Interviewer: What chemical problem does this site on metazoan thioredoxin pose?

Designer: A binder has to cover exposed hydrophobic side chains, including a tryptophan, while satisfying the acids, amides and backbone groups around them. All structures and binding effects here are computed, not measured.

Interviewer: The target sequence is: MVQLVTDAADLATKLTDAKEKLVIIDFFAKWCGPCKLMAPFIEELANEYPDVVMLKVDVDECEEAAIEYNIQSMPTFVFLKSKKEVVRFSGANKDKLKDNLLKHK

The starting minibinder, 73 residues long, is: SIEERKREFYESGMGILFRVLFHNTGGRPTVEDIRRLFEANREEIEEILGMSAEEFVELMLELSREERERRAQ

Structure prediction before any mutation:
Amino acid sequence: MVQLVTDAADLATKLTDAKEKLVIIDFFAKWCGPCKLMAPFIEELANEYPDVVMLKVDVDECEEAAIEYNIQSMPTFVFLKSKKEVVRFSGANKDKLKDNLLKHK
Amino acid sequence: SIEERKREFYESGMGILFRVLFHNTGGRPTVEDIRRLFEANREEIEEILGMSAEEFVELMLELSREERERRAQ
Repeated sequence: MVQLVTDAADLATKLTDAKEKLVIIDFFAKWCGPCKLMAPFIEELANEYPDVVMLKVDVDECEEAAIEYNIQSMPTFVFLKSKKEVVRFSGANKDKLKDNLLKHK
Repeated sequence: SIEERKREFYESGMGILFRVLFHNTGGRPTVEDIRRLFEANREEIEEILGMSAEEFVELMLELSREERERRAQ
């Protein structure tokens, strides 16, 4: 299940709680059509790979996080392990999302 | 008008695009910076806001100027 991040403090807590698990952050906006198309697929991945922590951040509701991560387009997927970014990409690319999940889990 | 475009821009929910642009360029985005931002979000800007690249550049430069003036007060 993809977890909605409510603010920057919540994001920090969730990253700490993830320990060494792969974390994928879906930075999205409600006005972003491709983000909406990706949402069901991301939920499927979260269910299939429960050892991966899937987070989503609404850039309009959590602007500090969007600025901190320099999010210039949506969706942007940021992959972290132990609080360190390992890869990121932008765009609604299902294959790229799954391939990176499998590579870094 | 530019004032109408400002209103539409903020009502659309896309104001975050300006805030990230302003932060990452030190408050002084170039036309090239803005065109890159436009291209990264072309579909949404054209479909939701109805703005061309030229209109978007004009808007982002004006917002940047206004924000710099606001911060100087």

Each round modifies the running best. What comes of E44->Q/I48->T, in the binder's helix 3?

Designer: Predicted binding is stronger, and both changes carry forward. Q44 lies against the target's W31 as the glutamate did, while T48 gives up the isoleucine's contact with that ring. A neutral amide may suit the indole better than a charge, though neither change is tested alone.

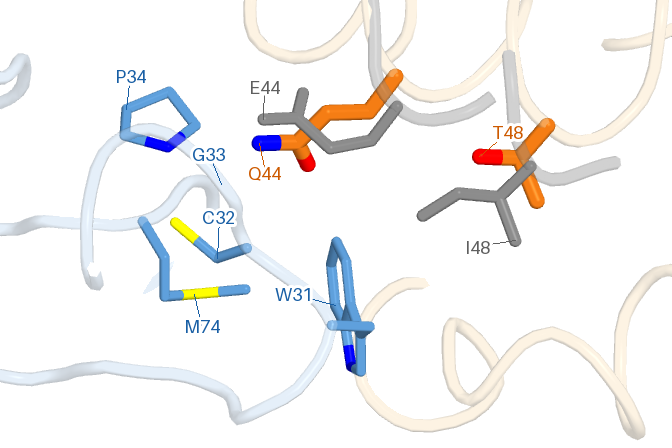
E44->Q/I48->T near target W31, P34 and M74, with old side chains gray, new ones orange and target residues blue. Dashes in these pictures mark polar contacts in a single prediction; the text goes by what most predictions agree on, which may be fewer bonds.

Interviewer: And E8->L/A40->P, in helices 1 and 3?

Designer: That is a much poorer predicted binder, so it is dropped. Position 8 has no lasting target contact either way. A40 only grazes target Q72 and S73, whereas P40 rests on S73, but proline lacks a backbone NH and probably disturbs the helix.

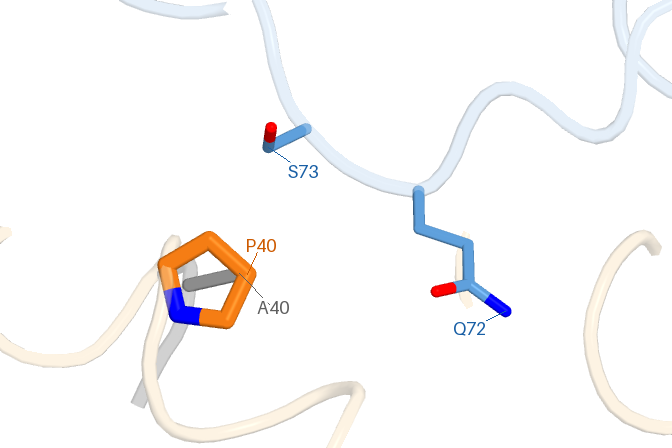
A40->P beside target Q72 and S73.

Interviewer: What about E8->I/A53->E, in helices 1 and 4?

Designer: It is predicted to bind better and becomes the running best. Neither position engages the target before or after, yet binder L17 gains contact with target Q72 and M74. The benefit may be indirect, through how the helices settle.

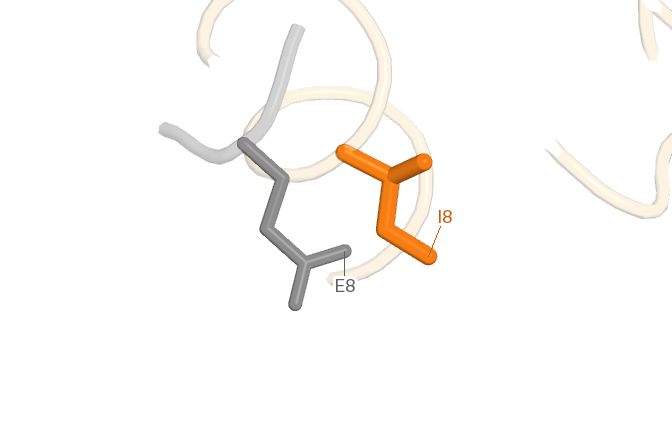
E8->I, with no target residue close enough to draw.

Interviewer: How does G13->F/M14->L fare, where a loop enters helix 2?

Designer: It brings a large predicted loss. G13's backbone hydrogen bond to target W31 disappears, and F13 merely brushes target M74. L14 also loses the methionine's hold on W31, so either change could be responsible.

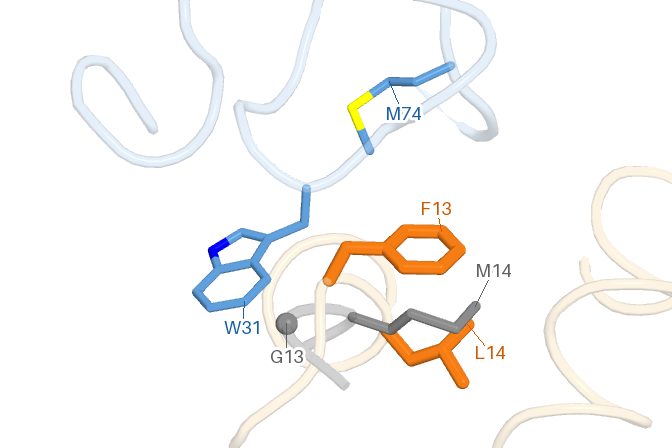
G13->F/M14->L beside target W31 and M74.

Interviewer: And M14->F/N24->R, both in helix 2?

Designer: Predicted binding is far weaker. F14 still meets target W31, but R24 trades the asparagine's hydrogen bonds with target N70 and the I67 backbone for one with Q72. Binder L17 and V20 lose packing too, which new contacts from I16 and Q44 apparently cannot offset.

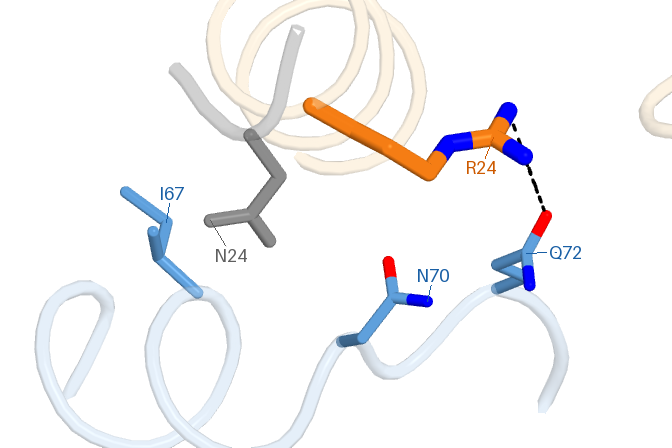
N24->R among target I67, N70 and Q72.

Interviewer: What does H23->F/A40->R do, in helices 2 and 3?

Designer: Predicted binding is about the same, so the running best stands. F23 leans on target I67 as histidine did, and R40 adds a hydrogen bond to target Q72. Meanwhile, binder N24 loses its bond to target N70 and L17 leaves target M74, so gains and losses may cancel.

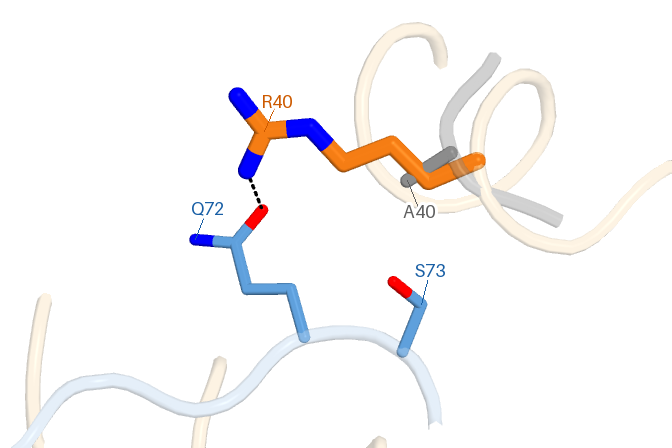
A40->R beside target Q72 and S73.

Interviewer: And R19->G/A40->L, in the same helices?

Designer: It is predicted to bind far worse. Glycine removes the salt bridge to target E63 and may loosen helix 2, where L17 and V20 lose contacts. L40 reaches target Q72 more fully than alanine, without rescuing the pair.

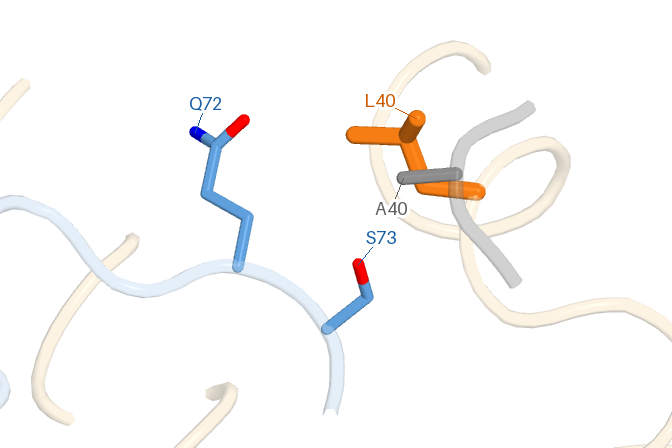
A40->L near target Q72 and S73.

Interviewer: What follows from E11->P/I34->M, in helices 1 and 3?

Designer: A predicted gain, and both changes are kept. Neither position holds a target contact before or after, so the contacts do not explain it. Proline near the end of helix 1 might help shape the following loop.

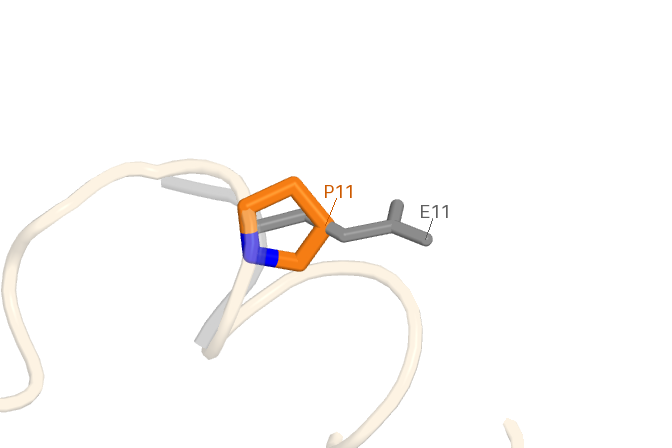
E11->P, with no target residue near enough to show.

Interviewer: How about V20->R/A40->S?

Designer: Predicted binding is much weaker, with no reliable placement of the binder. V20, in helix 2, normally nestles against target A66, I67 and N70. A long, charged arginine probably fits that largely nonpolar patch badly, though the serine's share is unknown.

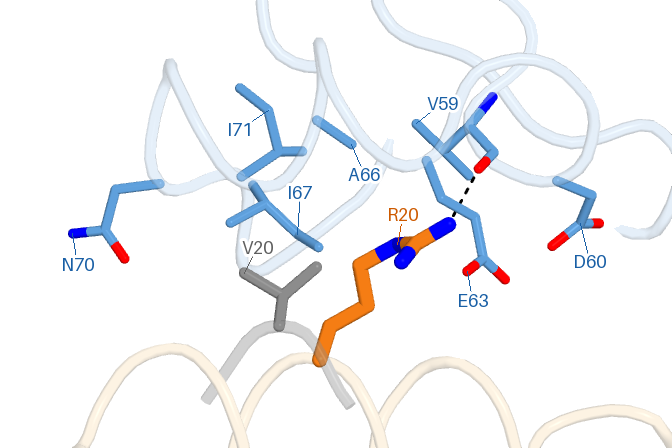
V20->R with target residues including E63, A66, I67 and N70.

Interviewer: And S12->H/V20->I?

Designer: This is a far poorer predicted binder. Position 12, in helix 1, still skims target W31, and I20 keeps valine's contacts while adding target I71. However, binder G13 and M14 both lose W31. Extra bulk at either changed position may shift the loop off the tryptophan.

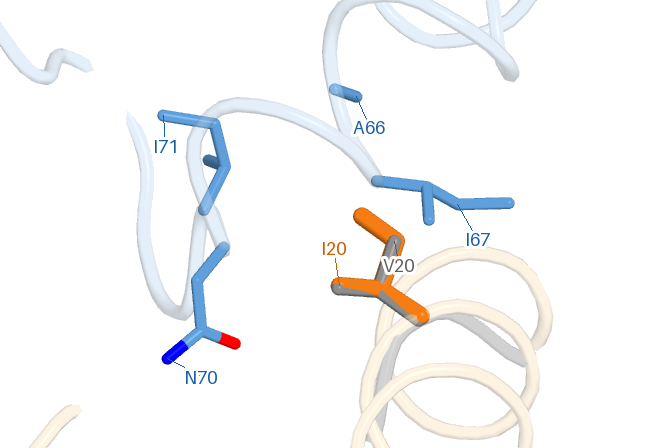
V20->I among target A66, I67, N70 and I71.

Interviewer: What happens with V20->M/Q44->V?

Designer: There is a large predicted loss, and the binding arrangement becomes uncertain. Methionine may be too long for valine's place by target A66 and I67, while a short, branched V44 may miss target W31. The effects cannot be separated.

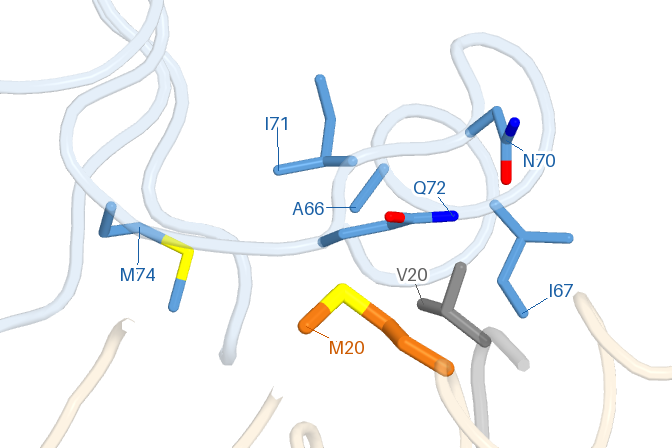
V20->M with target residues including A66, I67, N70 and M74.

Interviewer: And A40->L/T48->E, both in helix 3?

Designer: Predicted binding is essentially unchanged, and neither is kept. L40 turns a glancing contact with target Q72 into a fuller one, while position 48 stays off the target. Leucine seems tolerable here, which points to R19->G as the likelier cause of that earlier loss.

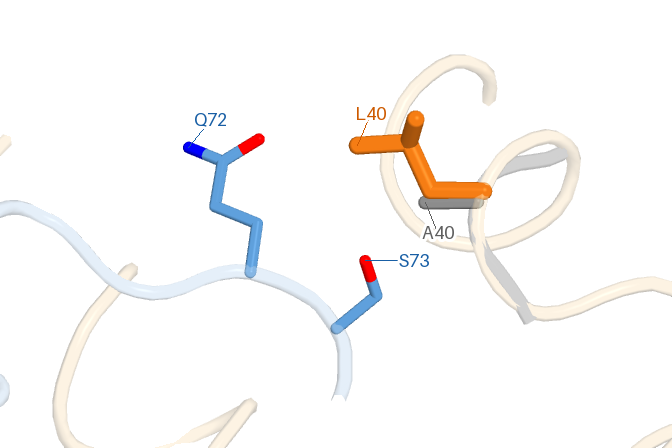
A40->L alongside target Q72 and S73.

Interviewer: What about L17->P/A40->M?

Designer: It is predicted to bind much worse. P17 still touches target Q72 and M74, and M40 adds packing and a backbone hydrogen bond to target S73. But binder G13 and M14 let go of target W31, and R19 no longer lies against target E63. Proline plausibly distorts helix 2.

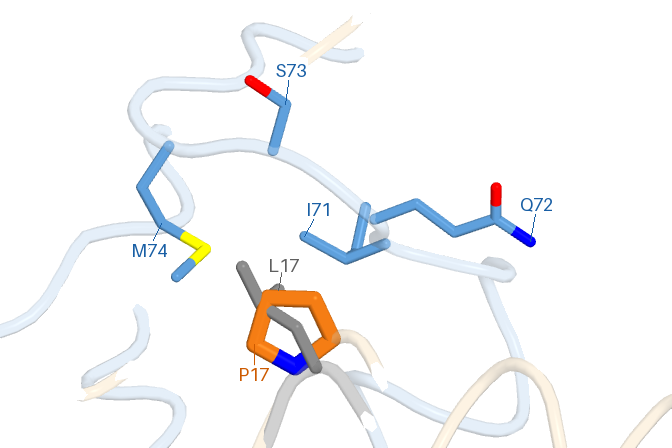
L17->P near target I71, Q72, S73 and M74.

Interviewer: How does G13->M/Q44->Y turn out?

Designer: Predicted binding is far weaker. M13 touches target W31 and M74 but lacks glycine's backbone hydrogen bond, and binder positions 14 and 44 both lose W31. New hydrophobic contact seems a poor substitute for the original arrangement around that ring.

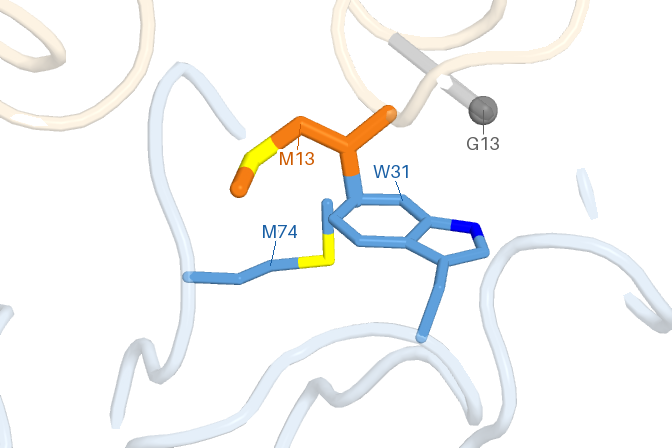
G13->M beside target W31 and M74.

Interviewer: And G13->W/N41->L?

Designer: That makes a much poorer predicted binder, with no trustworthy docked position. Tryptophan may crowd the loop that bonds to target W31. In helix 3, leucine's side chain cannot reproduce N41's hydrogen bond to the target's Q72 backbone.

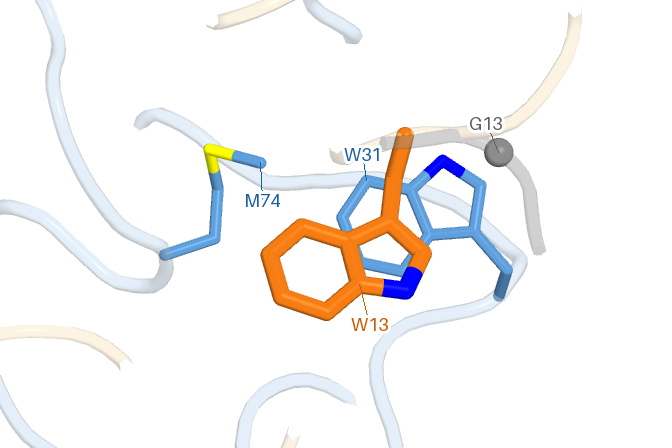
G13->W laid onto the earlier design's pose, beside target W31 and M74.

Interviewer: What of G15->D/E47->Q, in helices 2 and 3?

Designer: Predicted binding holds about level, and the running best stays. Neither position makes a stable target contact in either form, which may be why their charges can vary.

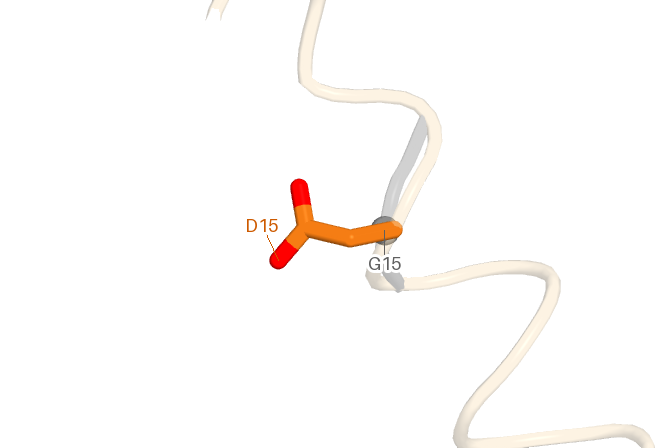
G15->D, with no target residue within drawing range.

Interviewer: And I16->H/A40->Y?

Designer: The predicted loss is large, and no dependable complex emerges. I16, in helix 2, ordinarily covers target V59 and E63, where a polar imidazole may fit poorly. Tyrosine could also crowd target Q72 and S73, which alanine hardly reaches.

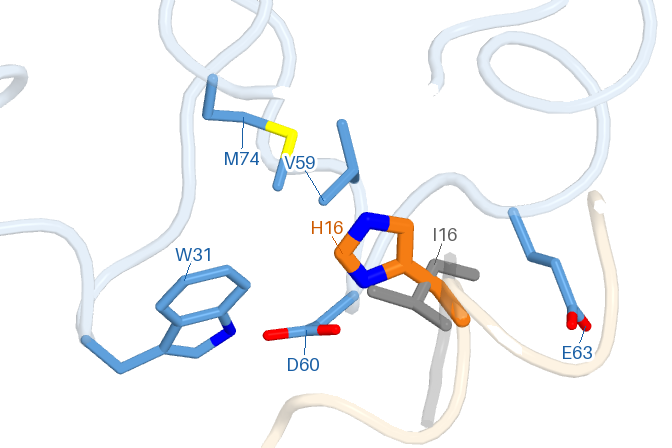
I16->H with target residues including V59, D60 and E63.

Interviewer: What does R19->T/Q44->S give?

Designer: Much weaker predicted binding. T19 contacts target I67 instead of pairing with E63, and S44 falls short of target W31. Both replacements of R19 lose the salt bridge, suggesting that it matters, although each comes with another change.

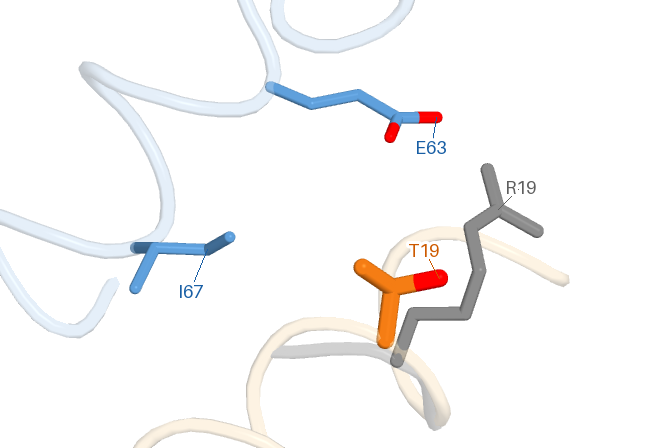
R19->T beside target E63 and I67.

Interviewer: And A40->L/Q44->F?

Designer: It is predicted to bind about equally well and is not adopted. L40 again settles on target Q72, and F44 preserves glutamine's contact with target W31. Reaching that ring may matter more than having an amide.

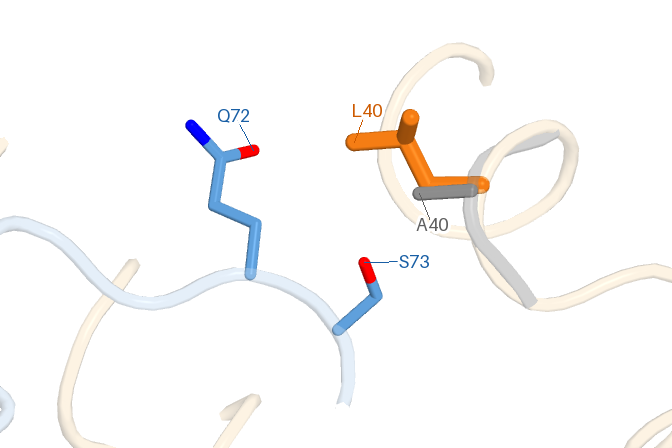
A40->L next to target Q72 and S73.

Interviewer: Which design is best overall?

Designer: The one carrying E8->I/E11->P/I34->M/E44->Q/I48->T/A53->E. It is predicted to bind far better than the start, with a confidently modelled interface, although Q44 is its only changed residue in steady contact with the target.

Its sequence is: SIEERKRIFYPSGMGILFRVLFHNTGGRPTVEDMRRLFEANREQIEETLGMSEEEFVELMLELSREERERRAQ

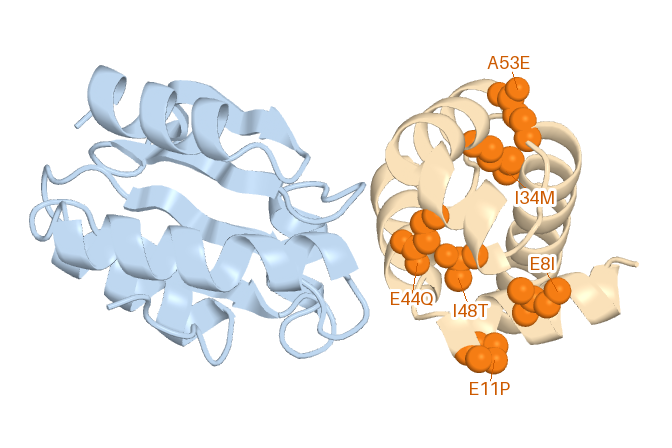
The final complex, with the target pale blue, the binder pale orange and side chains that differ from the start as orange spheres.

Interviewer: So what does this target want from a binder?

Designer: The predictions favor surrounding target W31 with a backbone hydrogen bond from G13, methionine at 14 and a neutral side chain at 44 that reaches the ring, such as glutamine or phenylalanine. Along helix 2, they favor aliphatic residues: I16 against target V59, L17 against M74 and Q72, and a compact V20 against A66 and I67. Binder H23 and L37 add cover on target I67 and Q72, respectively.

The favored polar partners are binder R19 for target E63, N24 for target N70 and the I67 backbone, and N41 for the target's Q72 backbone. Because the changes come in pairs, these individual preferences remain inferences. The predictions argue against bulk at 13 or 20, proline within the contacting helices, and giving up the W31 hydrogen bond or the E63 salt bridge for extra contact elsewhere.